# Reading the interface between a minibinder and a bacterial regulator

The target, a bacterial protein annotated as a predicted transcriptional regulator, has this sequence: MKNCNELDIAEVAKLSGLPASTLRYYEEKGLIKSIGREGLKRIFRSTVIDQLGLISLGQYAGFSLEEIGAMFSHDGKPKIDRAQLIEKASELDQLIQRMETMRDSIIHVANCPEPNQLECPRFQTLIRSAARKRHNEGRLKGKPGKSQQGKGEKD

The starting design is a 92-residue minibinder: GRRRGRRAMSEEARKLAEKIRRLLRDRANDSAHNPDIERIYRRALEEIDEAVEQFEDGEITEEELLNYLLLTFMEAMREANPFGGPGFIFAR

The predicted pose of the binder on its target:
């Protein structure tokens, strides 16, 4: 690579932290575009780093790659639908509210007058959630499908 | 077991579960080229289905389900590290 405005796929992977396989997949999906090849290596314009950052931001905001691609490649220019962005931002609201509830529970435990914090009802609810998750994770990880012998009567 | 029927989720729980399932499903589909990453998201979807069933069967409370949904989503995101790059990595 002699041009400082151009990067091969290995340099893009190093700078972006994404595996080359992911970069090839993004190119297949039309999310990024190589500008040529040097031998077998794909060459990208250095601005691809910013485009990868924008793709990551979109995924963090809850967009699929398909939705992100539609924003970049419509008629060859980025098309930013402001109403769609506001809608996606509001869709994060329930996740934010649940995180705030968890934060408030942690604060409650920190301020709880119980001498043994493990007896705090709010902490017990969090503990039971985490314990149930670990139990279910262990059953699913090592078995095909759900355990059939652990599913008994509901009474 | 005092109940014969299944419990219904509140509107809050139903909306959160659907939103988390959609996000995880989109991430799994977006990761088809990386089987290890796709499996993380698919496993998280299975965990959510099991927890919803456990709620409907009365084994856990709705608040426990809501916590479970968030924890499952956060763990899947952490394990998969979907954003990559040195500038986006959360401190360990």
């Amino acid at each position: 690579m002699k041009n400082c405005n151009e990067l091969d796929i290995a340099e893009v992977a190093k700078l972006s932290g994404l595996p080359a396989s992911t970069l090839r997949y993004y190119e297949e999906k039309g999310l990024i575009k190589s500008i040529g090849r040097e031998g077998l290596k794909r060459i990208f314009r250095s601005t691809v780093i910013d485009q990868l950052g924008l793709i990551s931001l979109g995924q963090y905001a809850g967009f699929s790659l398909e939705e992100i691609g539609a924003m970049f490649s419509h008629d060859g220019k980025p098309k930013i639908d402001r109403a769609q962005l506001i809608e996606k931002a509001s869709e994060l609201d329930q996740l934010i509210q649940r995180m705030e509830t968890m934060r408030d529970s942690i604060i409650h435990v920190a301020n709880c007058p119980e001498p043994n914090q493990l007896e705090c009802p709010r902490f017990q609810t969090l503990i039971r959630s985490a314990a149930r998750k670990r139990h279910n994770e262990g059953r699913l990880k090592g078995k095909p499908g759900k355990s059939q012998q652990g599913k008994g009567e509901k009474d | 077991g005092r109940r014969r029927g299944r419990r219904a989720m509140s509107e809050e729980a139903r909306k959160l579960a659907e939103k988390i399932r959609r996000l995880l499903r989109d991430r799994a589909n977006d990761s088809a080229h990386n089987p290890d990453i796709e499996r993380i998201y698919r496993r998280a979807l299975e965990e959510i289905d099991e927890a919803v069933e456990q709620f409907e069967d009365g084994e856990i409370t709705e608040e426990e389900l809501l916590n479970y949904l968030l924890l499952t989503f956060m763990e899947a995101m952490r394990e998969a590290n979907p954003f990559g790059g040195p500038g986006f990595i959360f401190a360990r």

The site is largely helical. It includes the target's stretch from Q59 to E67, a helix spanning E87 to M102, and a helical run from T125 to K141. All structures and outcomes here are computed, with no experiment behind them.

Each variant mutates the incumbent, the best design so far. Mutations are always in the binder, and the target's residues are marked as such.

## E53L + E59I

Q: The starting design cannot be placed reliably on the target, so no contacts can be assigned. What happens when E53 in helix 2 and E59 in a loop become hydrophobic?

A: The variant is level with the incumbent by the score. Its placement remains uncertain, and the start is kept.

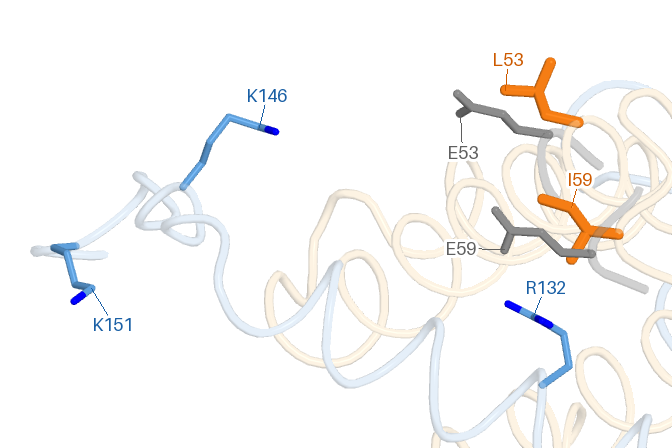
E53L + E59I with target R132, K146 and K151; in the close-ups, old side chains are gray, new ones orange and target residues blue. Dashes in these pictures mark polar contacts in a single prediction; only those that persist from model to model count as bonds in the text.

## E53G + F83L

Q: What if E53 loses its side chain and F83, in helix 3, its aromatic ring?

A: The predicted effect is neutral. No dependable binding mode emerges.

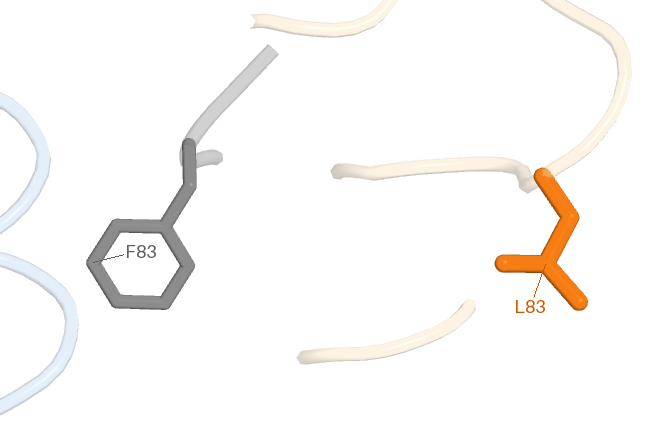
E53G + F83L, shown at position 83 with the old binder laid onto the new pose and no target residue near enough to draw.

## I89A

Q: What follows from trimming I89, in the binder's tail loop, to alanine?

A: The calculation has no real preference, and the binder's position stays unresolved.

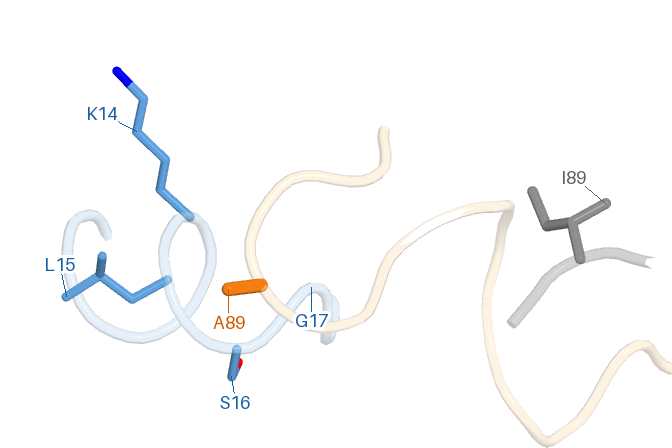
I89A with target K14, L15, S16 and G17, the old binder laid onto the new pose.

## R43E + N67Y

Q: How does the design take a charge reversal at R43 in helix 2, plus an aromatic ring at N67 in helix 3?

A: The pair is disfavored by the calculation. Neither structure is reliable enough to say why.

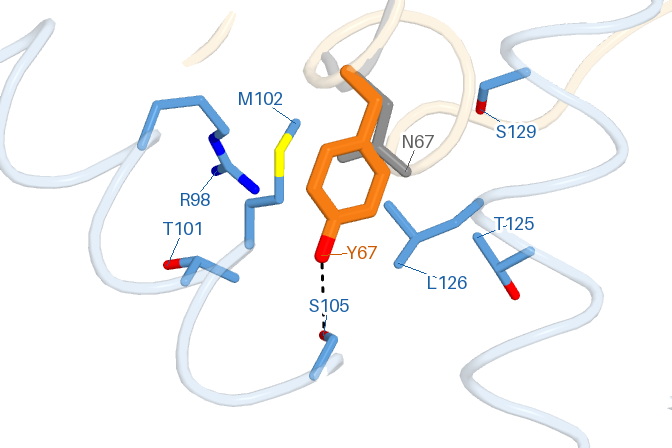
R43E + N67Y, shown at position 67 with target R98, T101, M102, S105, T125, L126 and S129.

## I20V + L71N

Q: Here I20 in helix 1 shrinks and L71 in helix 3 turns polar. Which way does the prediction move?

A: The variant is inferior by the score. Both mutations remove hydrophobic surface, but no trustworthy contacts tie that to the result.

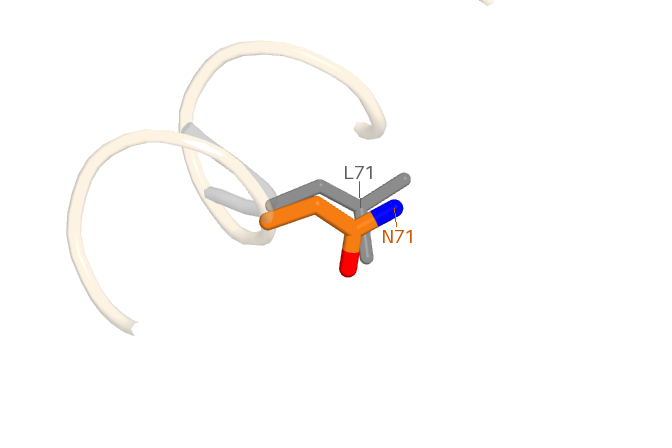
I20V + L71N, shown at position 71 with the old binder laid onto the new pose and no target residue in range.

## L71K + F83W

Q: What about a positive charge at L71 and a larger ring at F83?

A: The predicted effect is negative, with the placement still uncertain. Replacing L71 may be costly, though neither mutation is isolated.

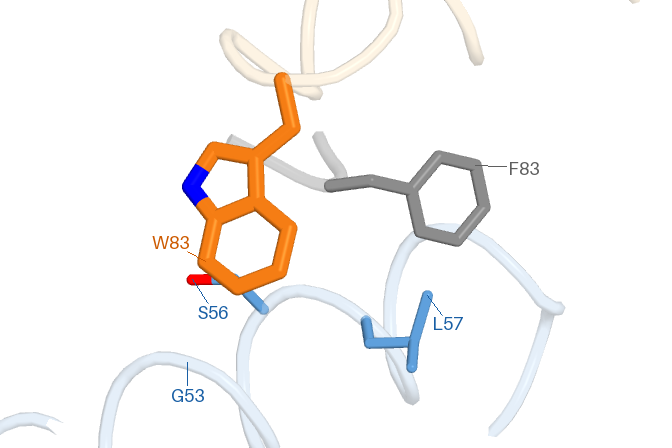
L71K + F83W, shown at position 83 with target G53, S56 and L57, the old binder laid onto the new pose.

## K19V

Q: K19 in helix 1 is long and charged, with no assignable partner. What does a compact valine do there?

A: It is predicted to stabilize the complex, and the variant becomes the incumbent. The binder now has a credible placement, with V19 resting against target E91 and Q94. A short nonpolar side chain probably lets the helices meet without burying a flexible, charged lysine.

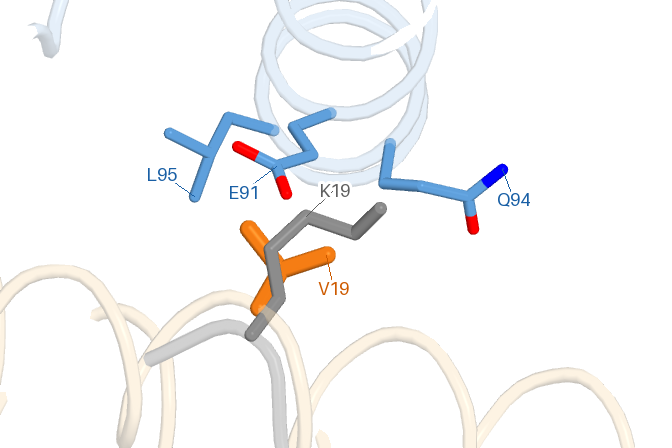
K19V with target E91, Q94 and L95.

## K15R + E47L

Q: K15 in helix 1 touches target Q94. E47 in helix 2 forms a salt bridge with target K133, lies against target L140 and sits near the like-charged target E137. What comes of changing both?

A: This variant is superior by the score and takes over as incumbent. R15 keeps the contact with target Q94 and adds a hydrogen bond to target S90, while L47 nestles against target N136, E137 and L140. Elsewhere, binder N67 gains a hydrogen bond to target S129, binder L71 reaches target A130, and binder R43 leaves the like-charged target K141.

Less repulsion and more nonpolar contact plausibly outweigh the lost salt bridge, but the two mutations cannot be credited separately.

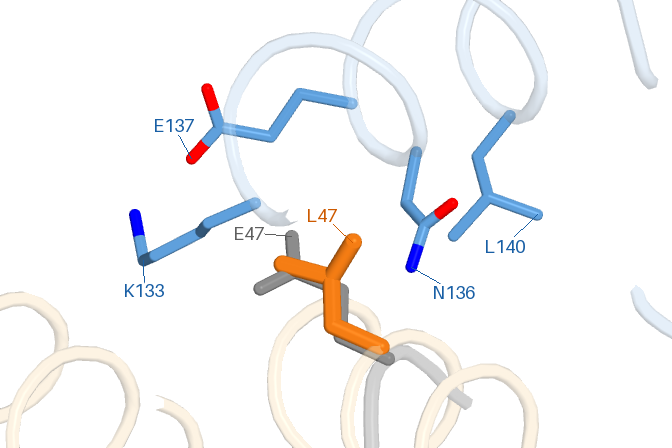
K15R + E47L, shown at position 47 with target K133, N136, E137 and L140.

## I89A in the K15R + K19V + E47L background

Q: I89 has no consistent partner in this incumbent. Does shortening it matter here?

A: The predicted effect is negligible, so the incumbent stays. A89 finds no lasting partner either, and binder N67 loses touch with target M102 at no evident cost.

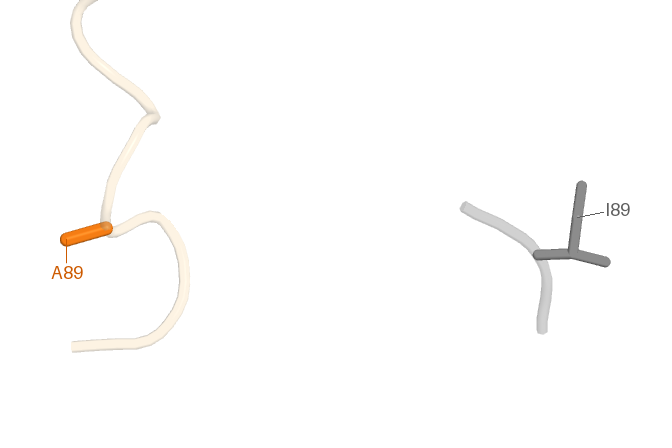
I89A, with the old binder laid onto the new pose and no target residue close enough to show.

## E50M + P82K

Q: E50 in helix 2 touches target N136 and forms a salt bridge with target R139. P82 in helix 3 makes no persistent contact. How do methionine and lysine compare?

A: The calculation strongly favors them, and both enter the incumbent. M50 lies along target N136, R139 and L140, while K82 has no regular partner. Binder Y68 gains contact with target N136, binder M74 with target M99 and binder P86 with target Q59, although binder L71 leaves target A130.

Methionine may extend the nonpolar patch beside binder L47, and removing proline may let the end of helix 3 settle differently. Either could drive the gain.

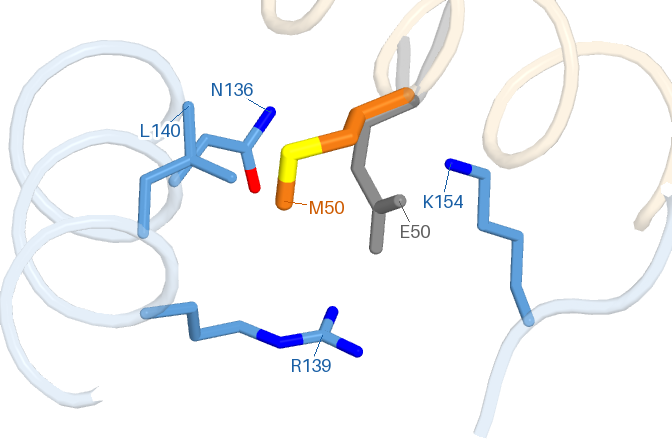
E50M + P82K, shown at position 50 with target N136, R139, L140 and K154.

## E59D + L66V

Q: Loop residue E59 forms a salt bridge with target R132, and L66 in helix 3 leans on target R98. What if each is shortened by a carbon?

A: The change is predicted to destabilize the complex and is dropped. D59 and V66 only graze their arginines, and binder E63 loses its salt bridge to target R98. The chemistry is conserved, so lost reach is the likely problem at one or both positions.

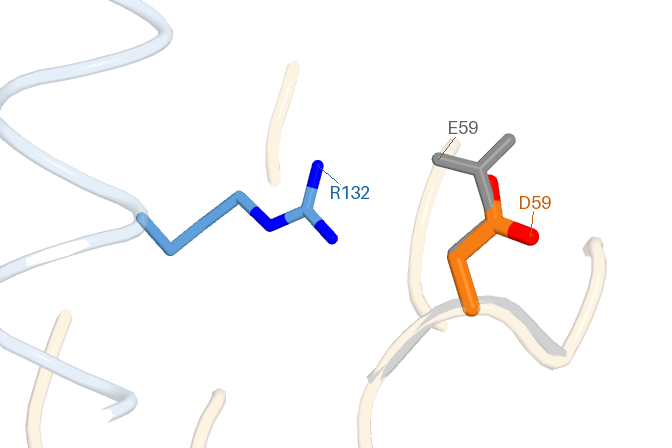
E59D + L66V, shown at position 59 with target R132.

## E75R

Q: E75 in helix 3 forms a salt bridge with target K133 but lies near target E137. What does reversing its charge do?

A: The score barely moves, and E75 stays. R75 still touches target K133, now as a like charge. Losing the salt bridge may be offset by ending the repulsion with target E137.

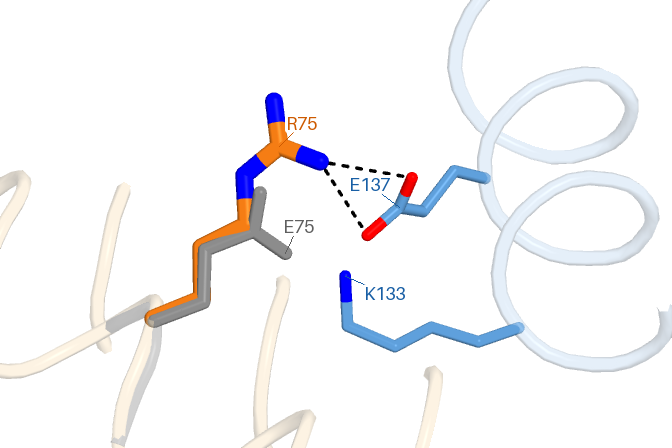
E75R with target K133 and E137.

## E46R + F90L

Q: E46 in helix 2 touches target L140, and F90 in the tail sits among target L92, L95, I96 and M99. What is the effect of arginine and leucine?

A: The calculation finds little difference, so neither is kept. R46 only brushes target L140, and binder I89 loses a backbone hydrogen bond to target Y60. L90 meets the same residues as F90, suggesting that this hydrophobic patch does not require a ring.

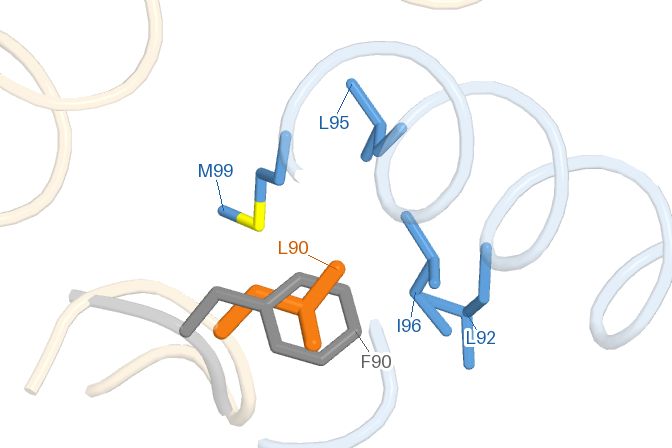
E46R + F90L, shown at position 90 with target L92, L95, I96 and M99.

## E46R

Q: What happens when only E46, lying against target L140, is changed?

A: The variant ties with the incumbent by the score and is set aside. R46 also rests on target L140, a contact that probably uses the side chain's carbons and cares little about charge.

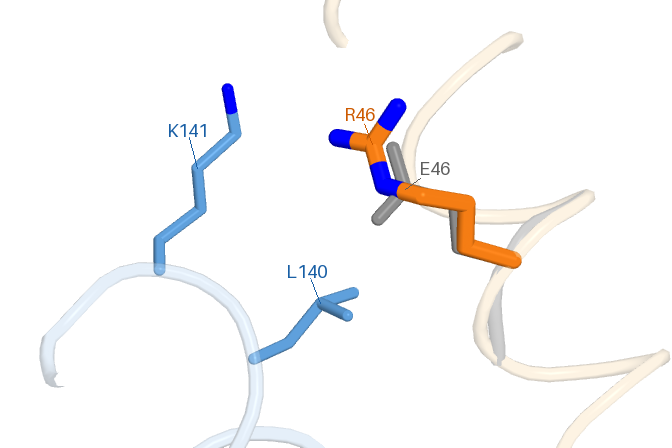
E46R with target L140 and K141.

## N67Y + F88W

Q: N67 hydrogen-bonds to target R98 and S129 and touches target M102. F88 in the tail contacts target G62, L92 and L95. How do larger side chains fare?

A: The predicted effect is strongly negative. Y67 touches target M102, T125 and L126 and hydrogen-bonds to target S105 in place of the original partners. W88 contacts target L95 and M99. Binder V19 gains target L95, but binder I89 loses a backbone hydrogen bond to target Y60, and binder F90 leaves target L92 and L95. Added bulk at either position may dislodge the tail.

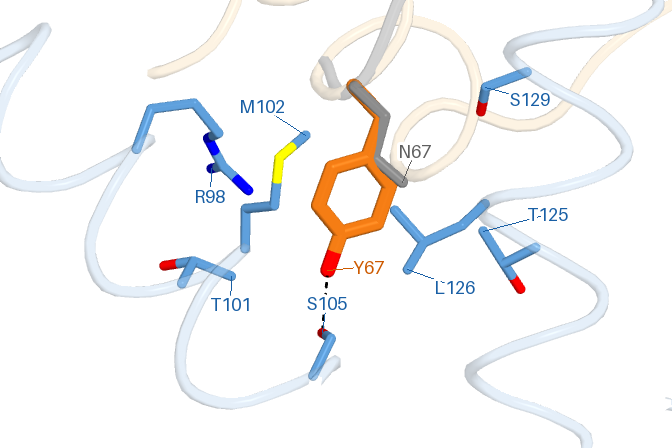
N67Y + F88W, shown at position 67 with target R98, T101, M102, S105, T125, L126 and S129.

## D30I + E53W

Q: D30 in helix 1 touches target S64 and L65 and hydrogen-bonds to the latter's backbone. E53 has no regular partner. What if both become hydrophobic?

A: The variant is far inferior by the score. I30 touches target Q59 and L65, but its side chain cannot hydrogen-bond, and binder F90 slips off target L92. W53 finds no lasting contact. The lost backbone bond is the likelier cause, though this is not isolated.

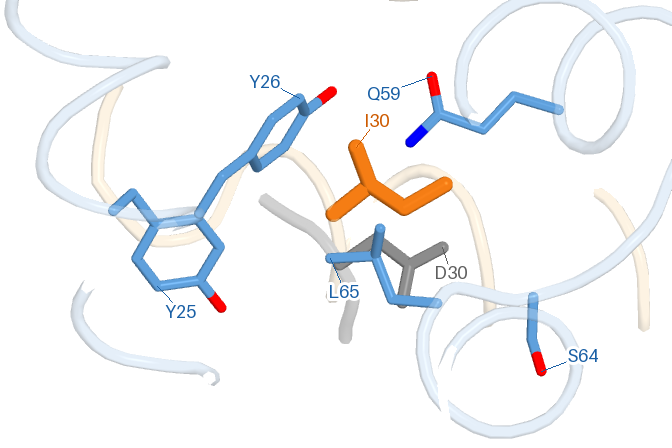
D30I + E53W, shown at position 30 with target Y25, Y26, Q59, S64 and L65.

## N67K + E75Y

Q: N67 links target R98 and S129, and E75 pairs with target K133. What do lysine and tyrosine make of these positions?

A: They are predicted to destabilize the complex severely. The binder can no longer be placed reliably, so its contacts offer no explanation. Since E75R was tolerated, suspicion falls on K67, a positive charge near target R98, but tyrosine at 75 is untested alone.

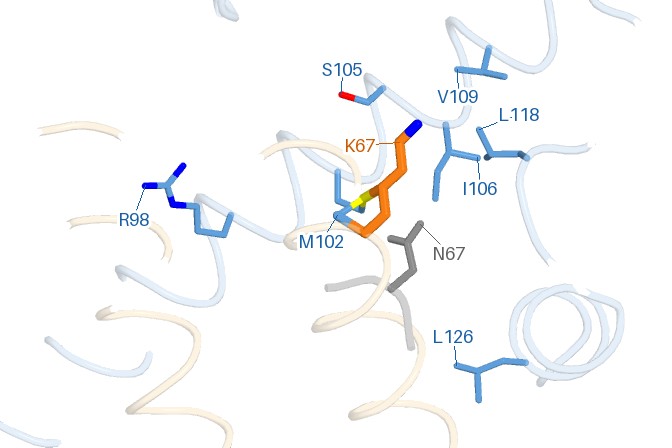
N67K + E75Y, shown at position 67 with target R98, M102, S105, I106, V109, L118 and L126.

## D30H + N67L

Q: D30 hydrogen-bonds to the backbone of target L65, and N67 to target R98 and S129. How do histidine and leucine perform there?

A: The pair is heavily disfavored by the calculation. H30 touches target L65 and E66, and L67 touches target M102, L126 and S129, without those hydrogen bonds. Binder L16 also leaves target Q94 and R98. Binder L71 reaches target S129 and binder D26 escapes the like-charged target E67, but these gains apparently cannot replace the polar anchors.

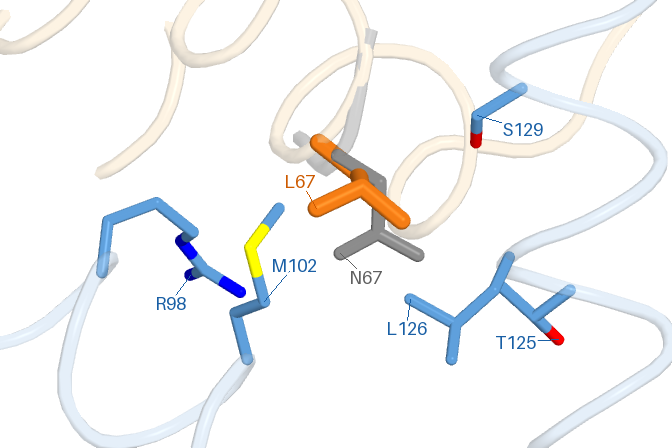
D30H + N67L, shown at position 67 with target R98, M102, T125, L126 and S129.

## What the target wants

The best design carries K15R + K19V + E47L + E50M + P82K. It is far superior to the start by the score, and its predicted interface is confident.

Its sequence is: GRRRGRRAMSEEARRLAEVIRRLLRDRANDSAHNPDIERIYRRALELIDMAVEQFEDGEITEEELLNYLLLTFMEAMREANKFGGPGFIFAR

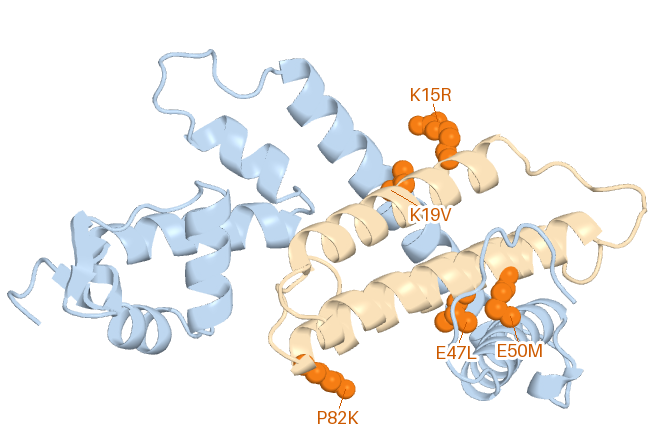
The whole final complex, with the target pale blue, the binder pale orange and side chains that differ from the start as orange spheres.

The predictions favor a compact nonpolar residue at binder position 19, facing target E91, the one gain traced to a single mutation. They also favor designs with binder L47 and M50 against target N136 and L140, even at the price of salt bridges, though these arrived with K15R and P82K.

The modelled hydrophobic center sets binder I20, L70, L71, F73, M74, F88 and F90 against target L92, L95, I96, M99 and M102. Leucine appears acceptable at 90. Around this center, the predictions favor keeping small hydrogen-bonding side chains at D30 and N67, and enough length at E59 and L66 to reach target R132 and R98. Charge matters little at binder positions 46 and 75.

The changes to avoid, all inferred from paired mutations, are bulkier replacements at binder positions 30, 67 and 88, shorter ones at 59 and 66, and polar ones at 71.